Mutations in a nanobody directed at a lipocalin-like protein from Bacteroidales

The nanobody covered a surface of β-strands and adjoining loops on its target, a lipocalin-like domain-containing protein from Bacteroidales. This surface presented aromatic and aliphatic side chains interspersed with polar and charged groups. All structures and binding outcomes below were predicted by computer, and none was measured.

Target sequence: MVCMTWGCDKKWPINGNLDGYWQLMTVETKANGTKTDCHRMYMGIQLHMVELTDLGGNGYKSFFGEFSYDEDQDIVIIKNLKGKNATSDDGQLAAIPDLNPYGINAQETVFKVVKADGKALILESDYARLTLRSF

Starting nanobody sequence: QVQLVESGGGLVQAGGSLRLSCAASGRTVSNYPMGWFRQAPGKEREFVAVVFSWGGATDYAHSVKGRFTISRDNAKNTVYLQMNSLKPEDTAVYYCAVALAGADGRTEFYWGQGTQVTVSS

Modelled complex:
Amino acid sequence: MVCMTWGCDKKWPINGNLDGYWQLMTVETKANGTKTDCHRMYMGIQLHMVELTDLGGNGYKSFFGEFSYDEDQDIVIIKNLKGKNATSDDGQLAAIPDLNPYGINAQETVFKVVKADGKALILESDYARLTLRSF
Amino acid sequence: QVQLVESGGGLVQAGGSLRLSCAASGRTVSNYPMGWFRQAPGKEREFVAVVFSWGGATDYAHSVKGRFTISRDNAKNTVYLQMNSLKPEDTAVYYCAVALAGADGRTEFYWGQGTQVTVSS
């Protein structure tokens, strides 16, 4: 039990290869096949939290929400996304249209992990396929 | 109201180094992404580097990766840009920025006045 004792936290990183900060490179919506190249948009994954951030001057909002990863099924759930930086908005669920630029169209979204090798991350829901790269 | 004041610019020979500082006042910025942009004469303002509030993650423009290092000192409400192996093409006005939410929750950049960096050949 030496390796498993108090000093060995086997939960870290709990998200495996998904953990860290990612640049969102493309969003491809499935309904019409539209593929959008993203400009300095980011997804941060740490513990049970996800952060969506627009630093590209695109006029989008930034969000903070819940992230869970089921490693056995390679499934991600993102939910309860809330406004991050506005005083009154940081306690309210995001309006769905404000999430669409990030490839999200529901308050709870299930993604399959198509690829997660530490350099590339590809997430796919019924709505969209997201291509992310480490930086 | 946040105010950003850059310092540390100047004239340096190619291959040299400079360290830029950006002190924020008026509010604590430790919870927000901060970064550096630059604008050369006749060119658009371009992204240089960003440091995120969470986890200390950093990102860089391809042209400066490996030569420039962004960091922050939250106790001093300050962000830094260490610029090494400077080239004449790095000559520009360097602007500090913080990414805050506007009244409608959209990202708004707040900018400093800039500091001139001139790299002679």

Residues were numbered sequentially along each chain, without an antibody numbering scheme. At the start, the binder's CDR2 lay against target Y21, Y42 and F135, while CDR3 ran along target G59 to S62, and all three CDR loops met target L55. Each round mutated the best design so far, called the reference, and was compared with it. All mutations were in the binder.

Round 1 combined F52Y, W54F, A57G and R106Y. In CDR2, F52 had packed against target Y21, Y42, L55 and F135, and A57 against Y21. W54 had covered target Y21, G44, Q46, M49, E51 and F64, with a hydrogen bond to Q46. R106 in CDR3 had rested on target G59 and K61 and hydrogen-bonded to the G59 backbone. With these mutations made, predicted affinity slipped. The variant could not be placed reliably on the target, so the cause remained open, although phenylalanine lacks the indole NH with which tryptophan donates hydrogen bonds.

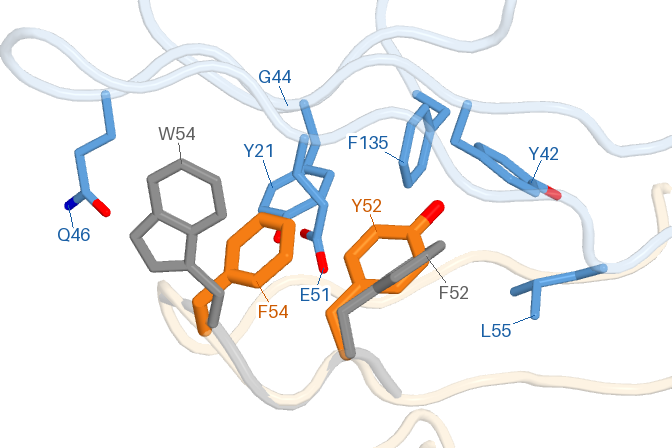
W54F and F52Y overlaid on the earlier pose near target Y21, Y42, Q46 and L55, with old side chains in gray, new ones in orange and target residues in blue. Dashes in these pictures mark polar contacts in a single prediction; the discussion ignores those that don't recur across predictions.

Round 2 tested A57V alone, at the alanine that touched target Y21. The binder was expected to bind about as tightly as before. Valine kept that contact and also reached target F135, so there appeared to be room for a slightly larger side chain but little reward for it. Alanine was retained.

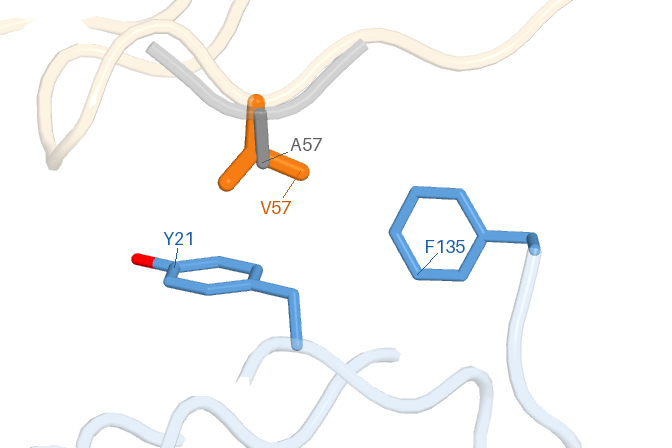
A57V beside target Y21 and F135.

Round 3 paired D104S and T107S in CDR3. D104 had formed a backbone hydrogen bond with target K61. T107 had hydrogen-bonded to target S62 and the D54 backbone, and its main chain had paired with that of target Y60. Predicted binding was weaker, and no dependable pose emerged. Serine keeps threonine's hydroxyl but lacks its methyl group, which may have helped to orient the loop, though this round could not separate the two mutations.

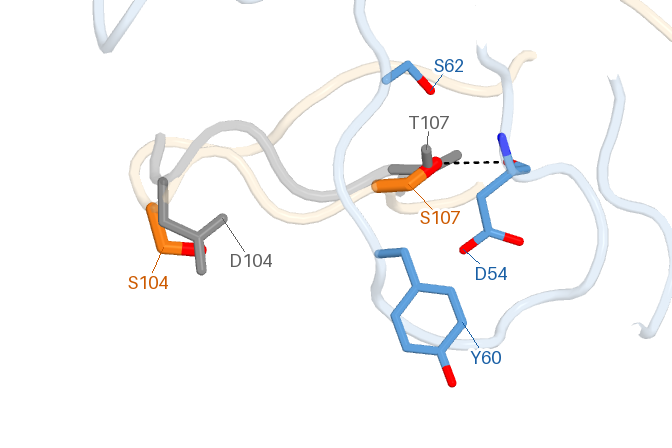
T107S and D104S with target D54, Y60 and S62.

Round 4 introduced Y32H, F52Y, W54S and F109L. Y32 in CDR1 had only grazed target N85, F52 and W54 had formed the broad CDR2 contact described above, and F109 in CDR3 had packed on target L55. The complex was predicted to be less stable, and its geometry was uncertain. Shrinking W54 and F109 together plausibly removed useful hydrophobic surface, but no single mutation could be blamed.

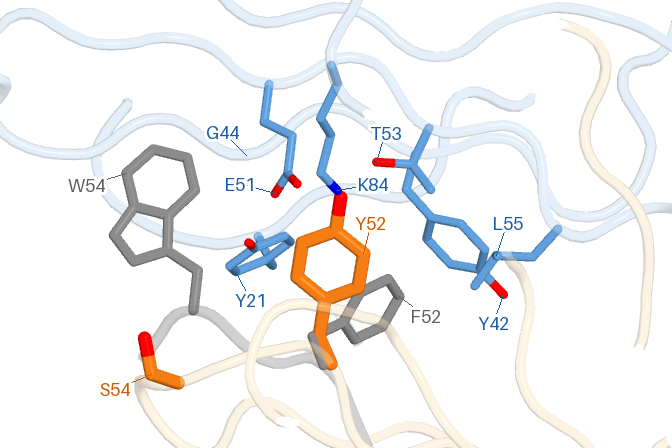
F52Y and W54S overlaid on the earlier pose among target Y21, Y42, G44, E51 and L55.

Round 5 made T58K, at a CDR2 residue that brushed target F135. Modelled affinity climbed, and the variant became the reference. Lysine also made only glancing contact with F135. The neighboring A57 now packed on that ring, while T107 lost its main-chain bond to target Y60. A small shift in the binder's seating was possible, but the contacts did not clearly explain the gain.

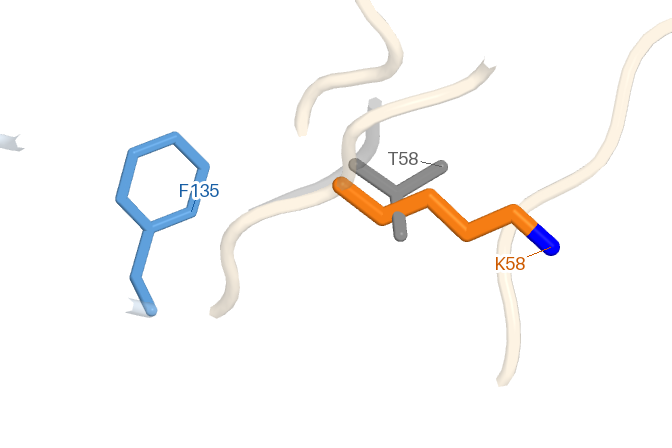
T58K next to target F135.

Round 6 combined P33Y with K58H. P33 in CDR1 had packed on target L55, and K58 had lain at the fringe of target F135. The binder was expected to bind far less tightly, and no trustworthy pose was obtained. Since position 58 made so little contact, crowding by a tyrosine in the space of a compact proline was the likelier cause, though it was not tested alone.

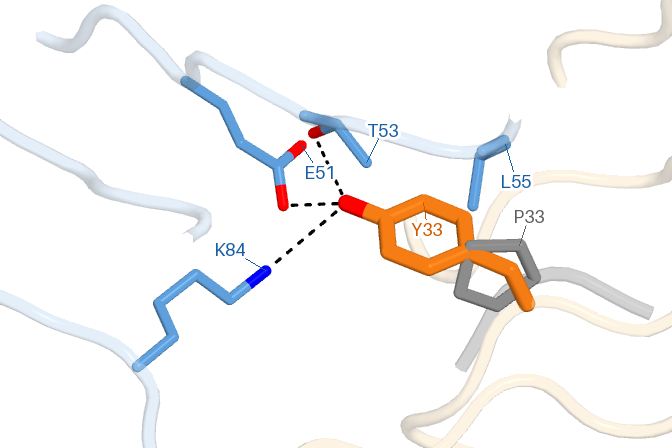
P33Y near target E51, T53, L55 and K84.

Round 7 brought together F52L, A57L, K58R and D104E. F52 had sat among target Y21, Y42, L55 and F135, A57 had touched Y21 and F135, K58 had skimmed F135, and D104 had bonded through the backbone to target K61. Predicted binding was much weaker, with the binder's placement unresolved. Branched leucines at both 52 and 57 may have fitted poorly against the same aromatic patch, but the individual effects were unknown.

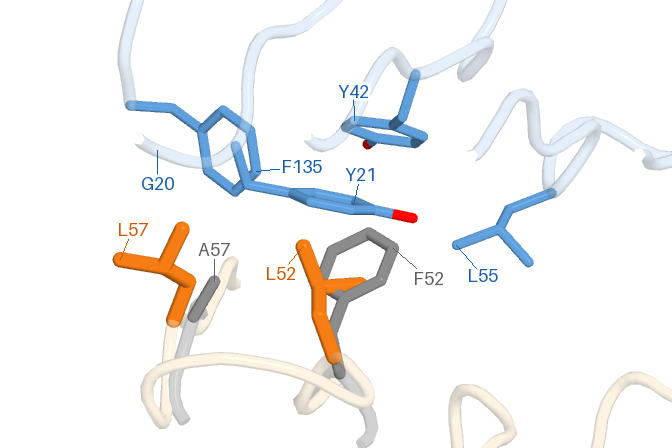
F52L and A57L against target G20, Y21, Y42, L55 and F135.

Round 8 tested R106T alone. The arginine had hydrogen-bonded to the target G59 backbone and packed on G59 and K61, close to the positive charge of that lysine. The modelled complex became less stable. Threonine packed on target G59 and Y60 but lost the hydrogen bond and the K61 contact. Arginine's reach and bonding apparently outweighed any repulsion between the like charges, and it was kept.

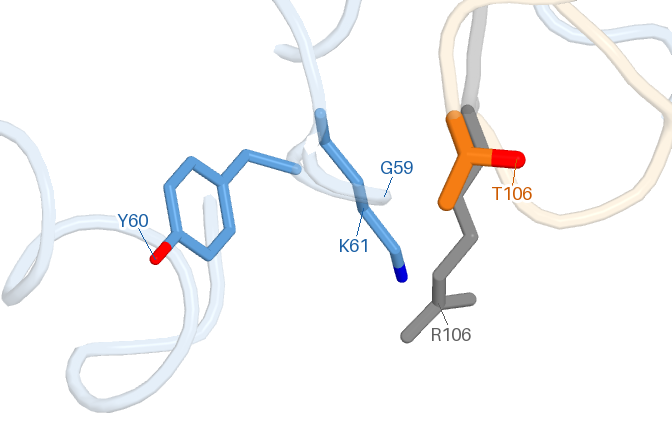
R106T alongside target G59, Y60 and K61.

Round 9 made F109W, where the phenylalanine had packed on target L55. Predicted affinity rose, and the mutation was carried forward. Tryptophan preserved the packing and added a hydrogen bond to the L55 backbone. Nearby, T107 exchanged its bond to the target D54 backbone for one to S62. The indole probably suited this site because it could cover a leucine side chain while donating a hydrogen bond to the adjacent main chain.

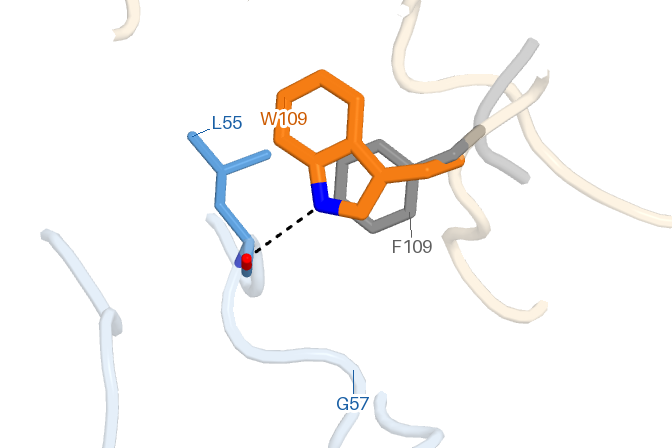
F109W with target L55 and G57.

Round 10 paired K58A with G102D. K58 had been marginally in contact with target F135, and G102 in CDR3 had had no consistent partner. The binder was expected to bind more tightly, and both mutations entered the reference. A58 remained marginal and D102 found no steady contact, so the interface offered no explanation. The result did suggest that the gain in round 5 had not required a positive charge at position 58.

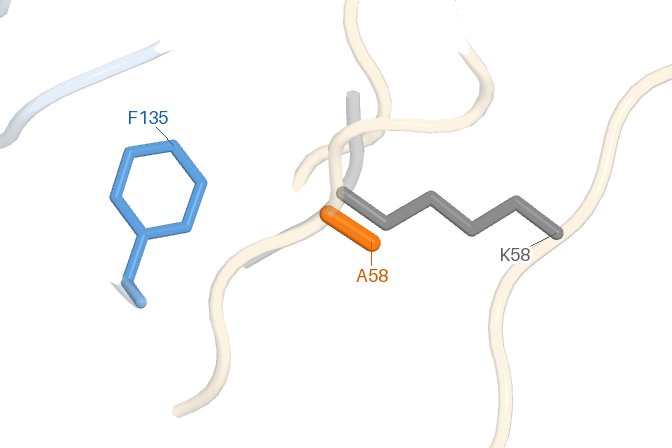
K58A next to target F135.

Round 11 combined F52I and D59N in CDR2. F52 had packed on target Y21, Y42, L55 and F135, while D59 had hydrogen-bonded to Y42 and packed on Y42 and F135. Computed binding was much weaker. Isoleucine nevertheless touched the same residues, and asparagine kept the hydrogen bond and the F135 contact, losing only the packing on Y42. Such small differences hardly accounted for the drop. A poor fit of the β-branched isoleucine or the loss of the aspartate's charge could have contributed.

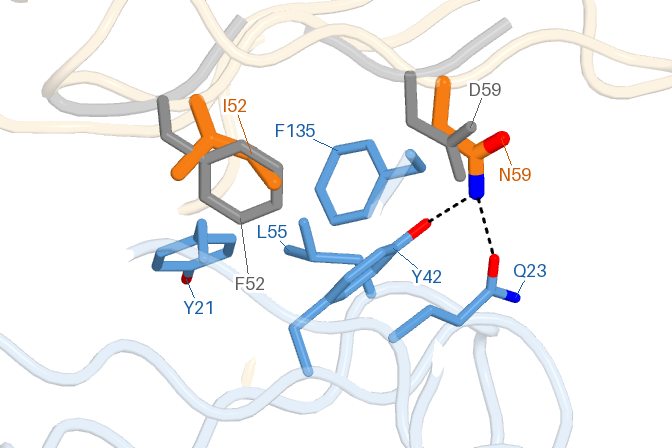
F52I and D59N among target Y21, Q23, Y42, L55 and F135.

Round 12 introduced F52Y and A99H. F52 had occupied its usual hydrophobic site, and A99 in CDR3 had just reached target L55. The complex was predicted to be far less stable, and no reliable pose was found. Every variant carrying F52Y had fared worse, consistent with too little room for the added hydroxyl. However, that mutation was never made alone, and the bulkier H99 could also have caused crowding near target L55.

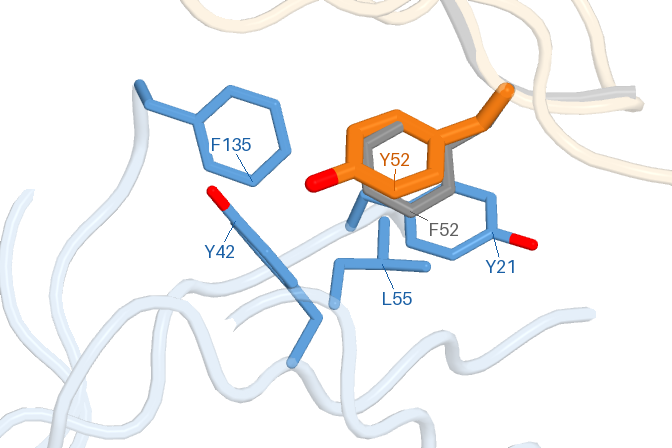
F52Y overlaid on the earlier pose amid target Y21, Y42, L55 and F135.

Round 13 paired N31S with F52M. N31 in CDR1 had made no lasting contact, whereas F52 had bridged target Y21, Y42, L55 and F135. Modelled affinity climbed, and the pair was adopted. Methionine kept those partners, S31 stayed clear of the target, and R106 packed on target K61 despite their like charges. A flexible, unbranched side chain may have fitted site 52 better than the ring or the branched alternatives, although a contribution from N31S could not be excluded.

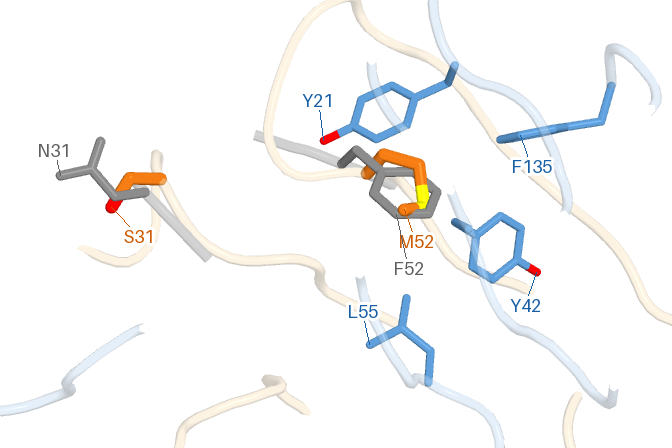
F52M and N31S, shown with target Y21, Y42, L55 and F135.

Round 14 tested D104S alone, at the residue with a backbone hydrogen bond to target K61. The binder was expected to bind about as tightly, and the reference was unchanged. Serine kept the bond, as might be expected of a main-chain interaction. Elsewhere, D59 stopped packing on target Y42 and the charge of R106 moved away from target K61. This tolerance pointed to T107S as the likelier liability in round 3, although the background had since changed.

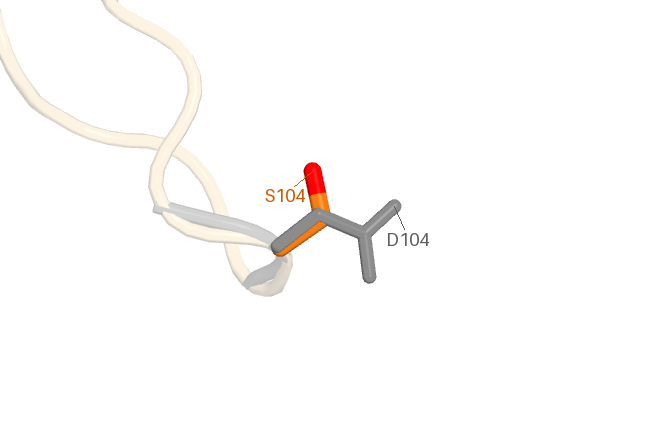
Close-up of D104S, with no target residue near enough to be drawn.

Round 15 combined S53P, A101V, T107Q and E108K. In the reference, S53 in CDR2 had hydrogen-bonded to target E51 and T107 to target S62, while A101 and E108 in CDR3 had lacked steady contacts. Predicted binding was stronger, and all four mutations were kept. P53 packed on target Y21, and V101 on target K84 and N85. Q107 packed on target L55 and S62 and hydrogen-bonded to S62 and K84, while K108 had no stable partner. Binder A103 and G105 gained backbone hydrogen bonds to target N85 and S62, respectively. In exchange, W54 lost a bond to target E51, D104 its bond to K61, and D59 its packing on Y42. The longer side chains at 101 and 107 probably helped CDR3 engage the target's K84 and N85 loop, but the credit could not be divided.

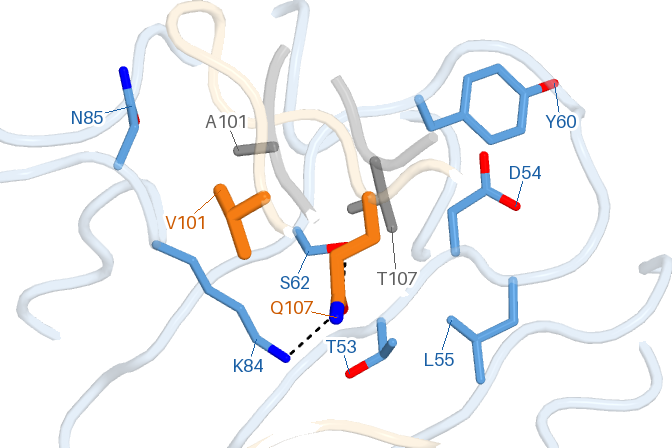
T107Q and A101V with target L55, Y60, S62, K84 and N85.

The round 15 design was the best overall, with a confidently modelled interface and far stronger predicted binding than the starting nanobody. It carried N31S, F52M, S53P, T58A, A101V, G102D, T107Q, E108K and F109W.

Final nanobody sequence: QVQLVESGGGLVQAGGSLRLSCAASGRTVSSYPMGWFRQAPGKEREFVAVVMPWGGAADYAHSVKGRFTISRDNAKNTVYLQMNSLKPEDTAVYYCAVALVDADGRQKWYWGQGTQVTVSS

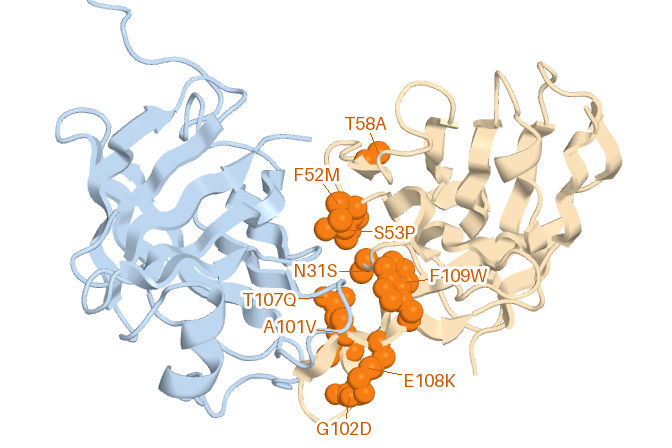
The whole final complex, with the target in pale blue, the binder in pale orange and side chains that differ from the start as orange spheres.

Taken together, the predictions favored hydrophobic coverage of target Y21, Y42, L55 and F135, bordered by hydrogen bonds. The best design placed a flexible methionine at binder position 52 in the center of this patch, with compact prolines at 33 and 53 and a small residue at 57. W54 spread over target G20, Y21 and G44 to Q46, and D59 hydrogen-bonded to target Y42 and formed a salt bridge with R133. In CDR3, single mutations supported tryptophan at 109, to pack on target L55 and bond to its backbone, and arginine at 106, to reach the target G59 backbone. Glutamine at 107 and valine at 101, which engaged target S62, K84 and N85, were favored as part of a combination, while position 104 accepted either aspartate or serine.

The predictions argued most directly against shortening R106 to threonine. On the less certain evidence of combined mutations, they also disfavored tyrosine, leucine or isoleucine at 52, bulky rings at 33 or 99, smaller residues at 54, asparagine at 59 and serine at 107.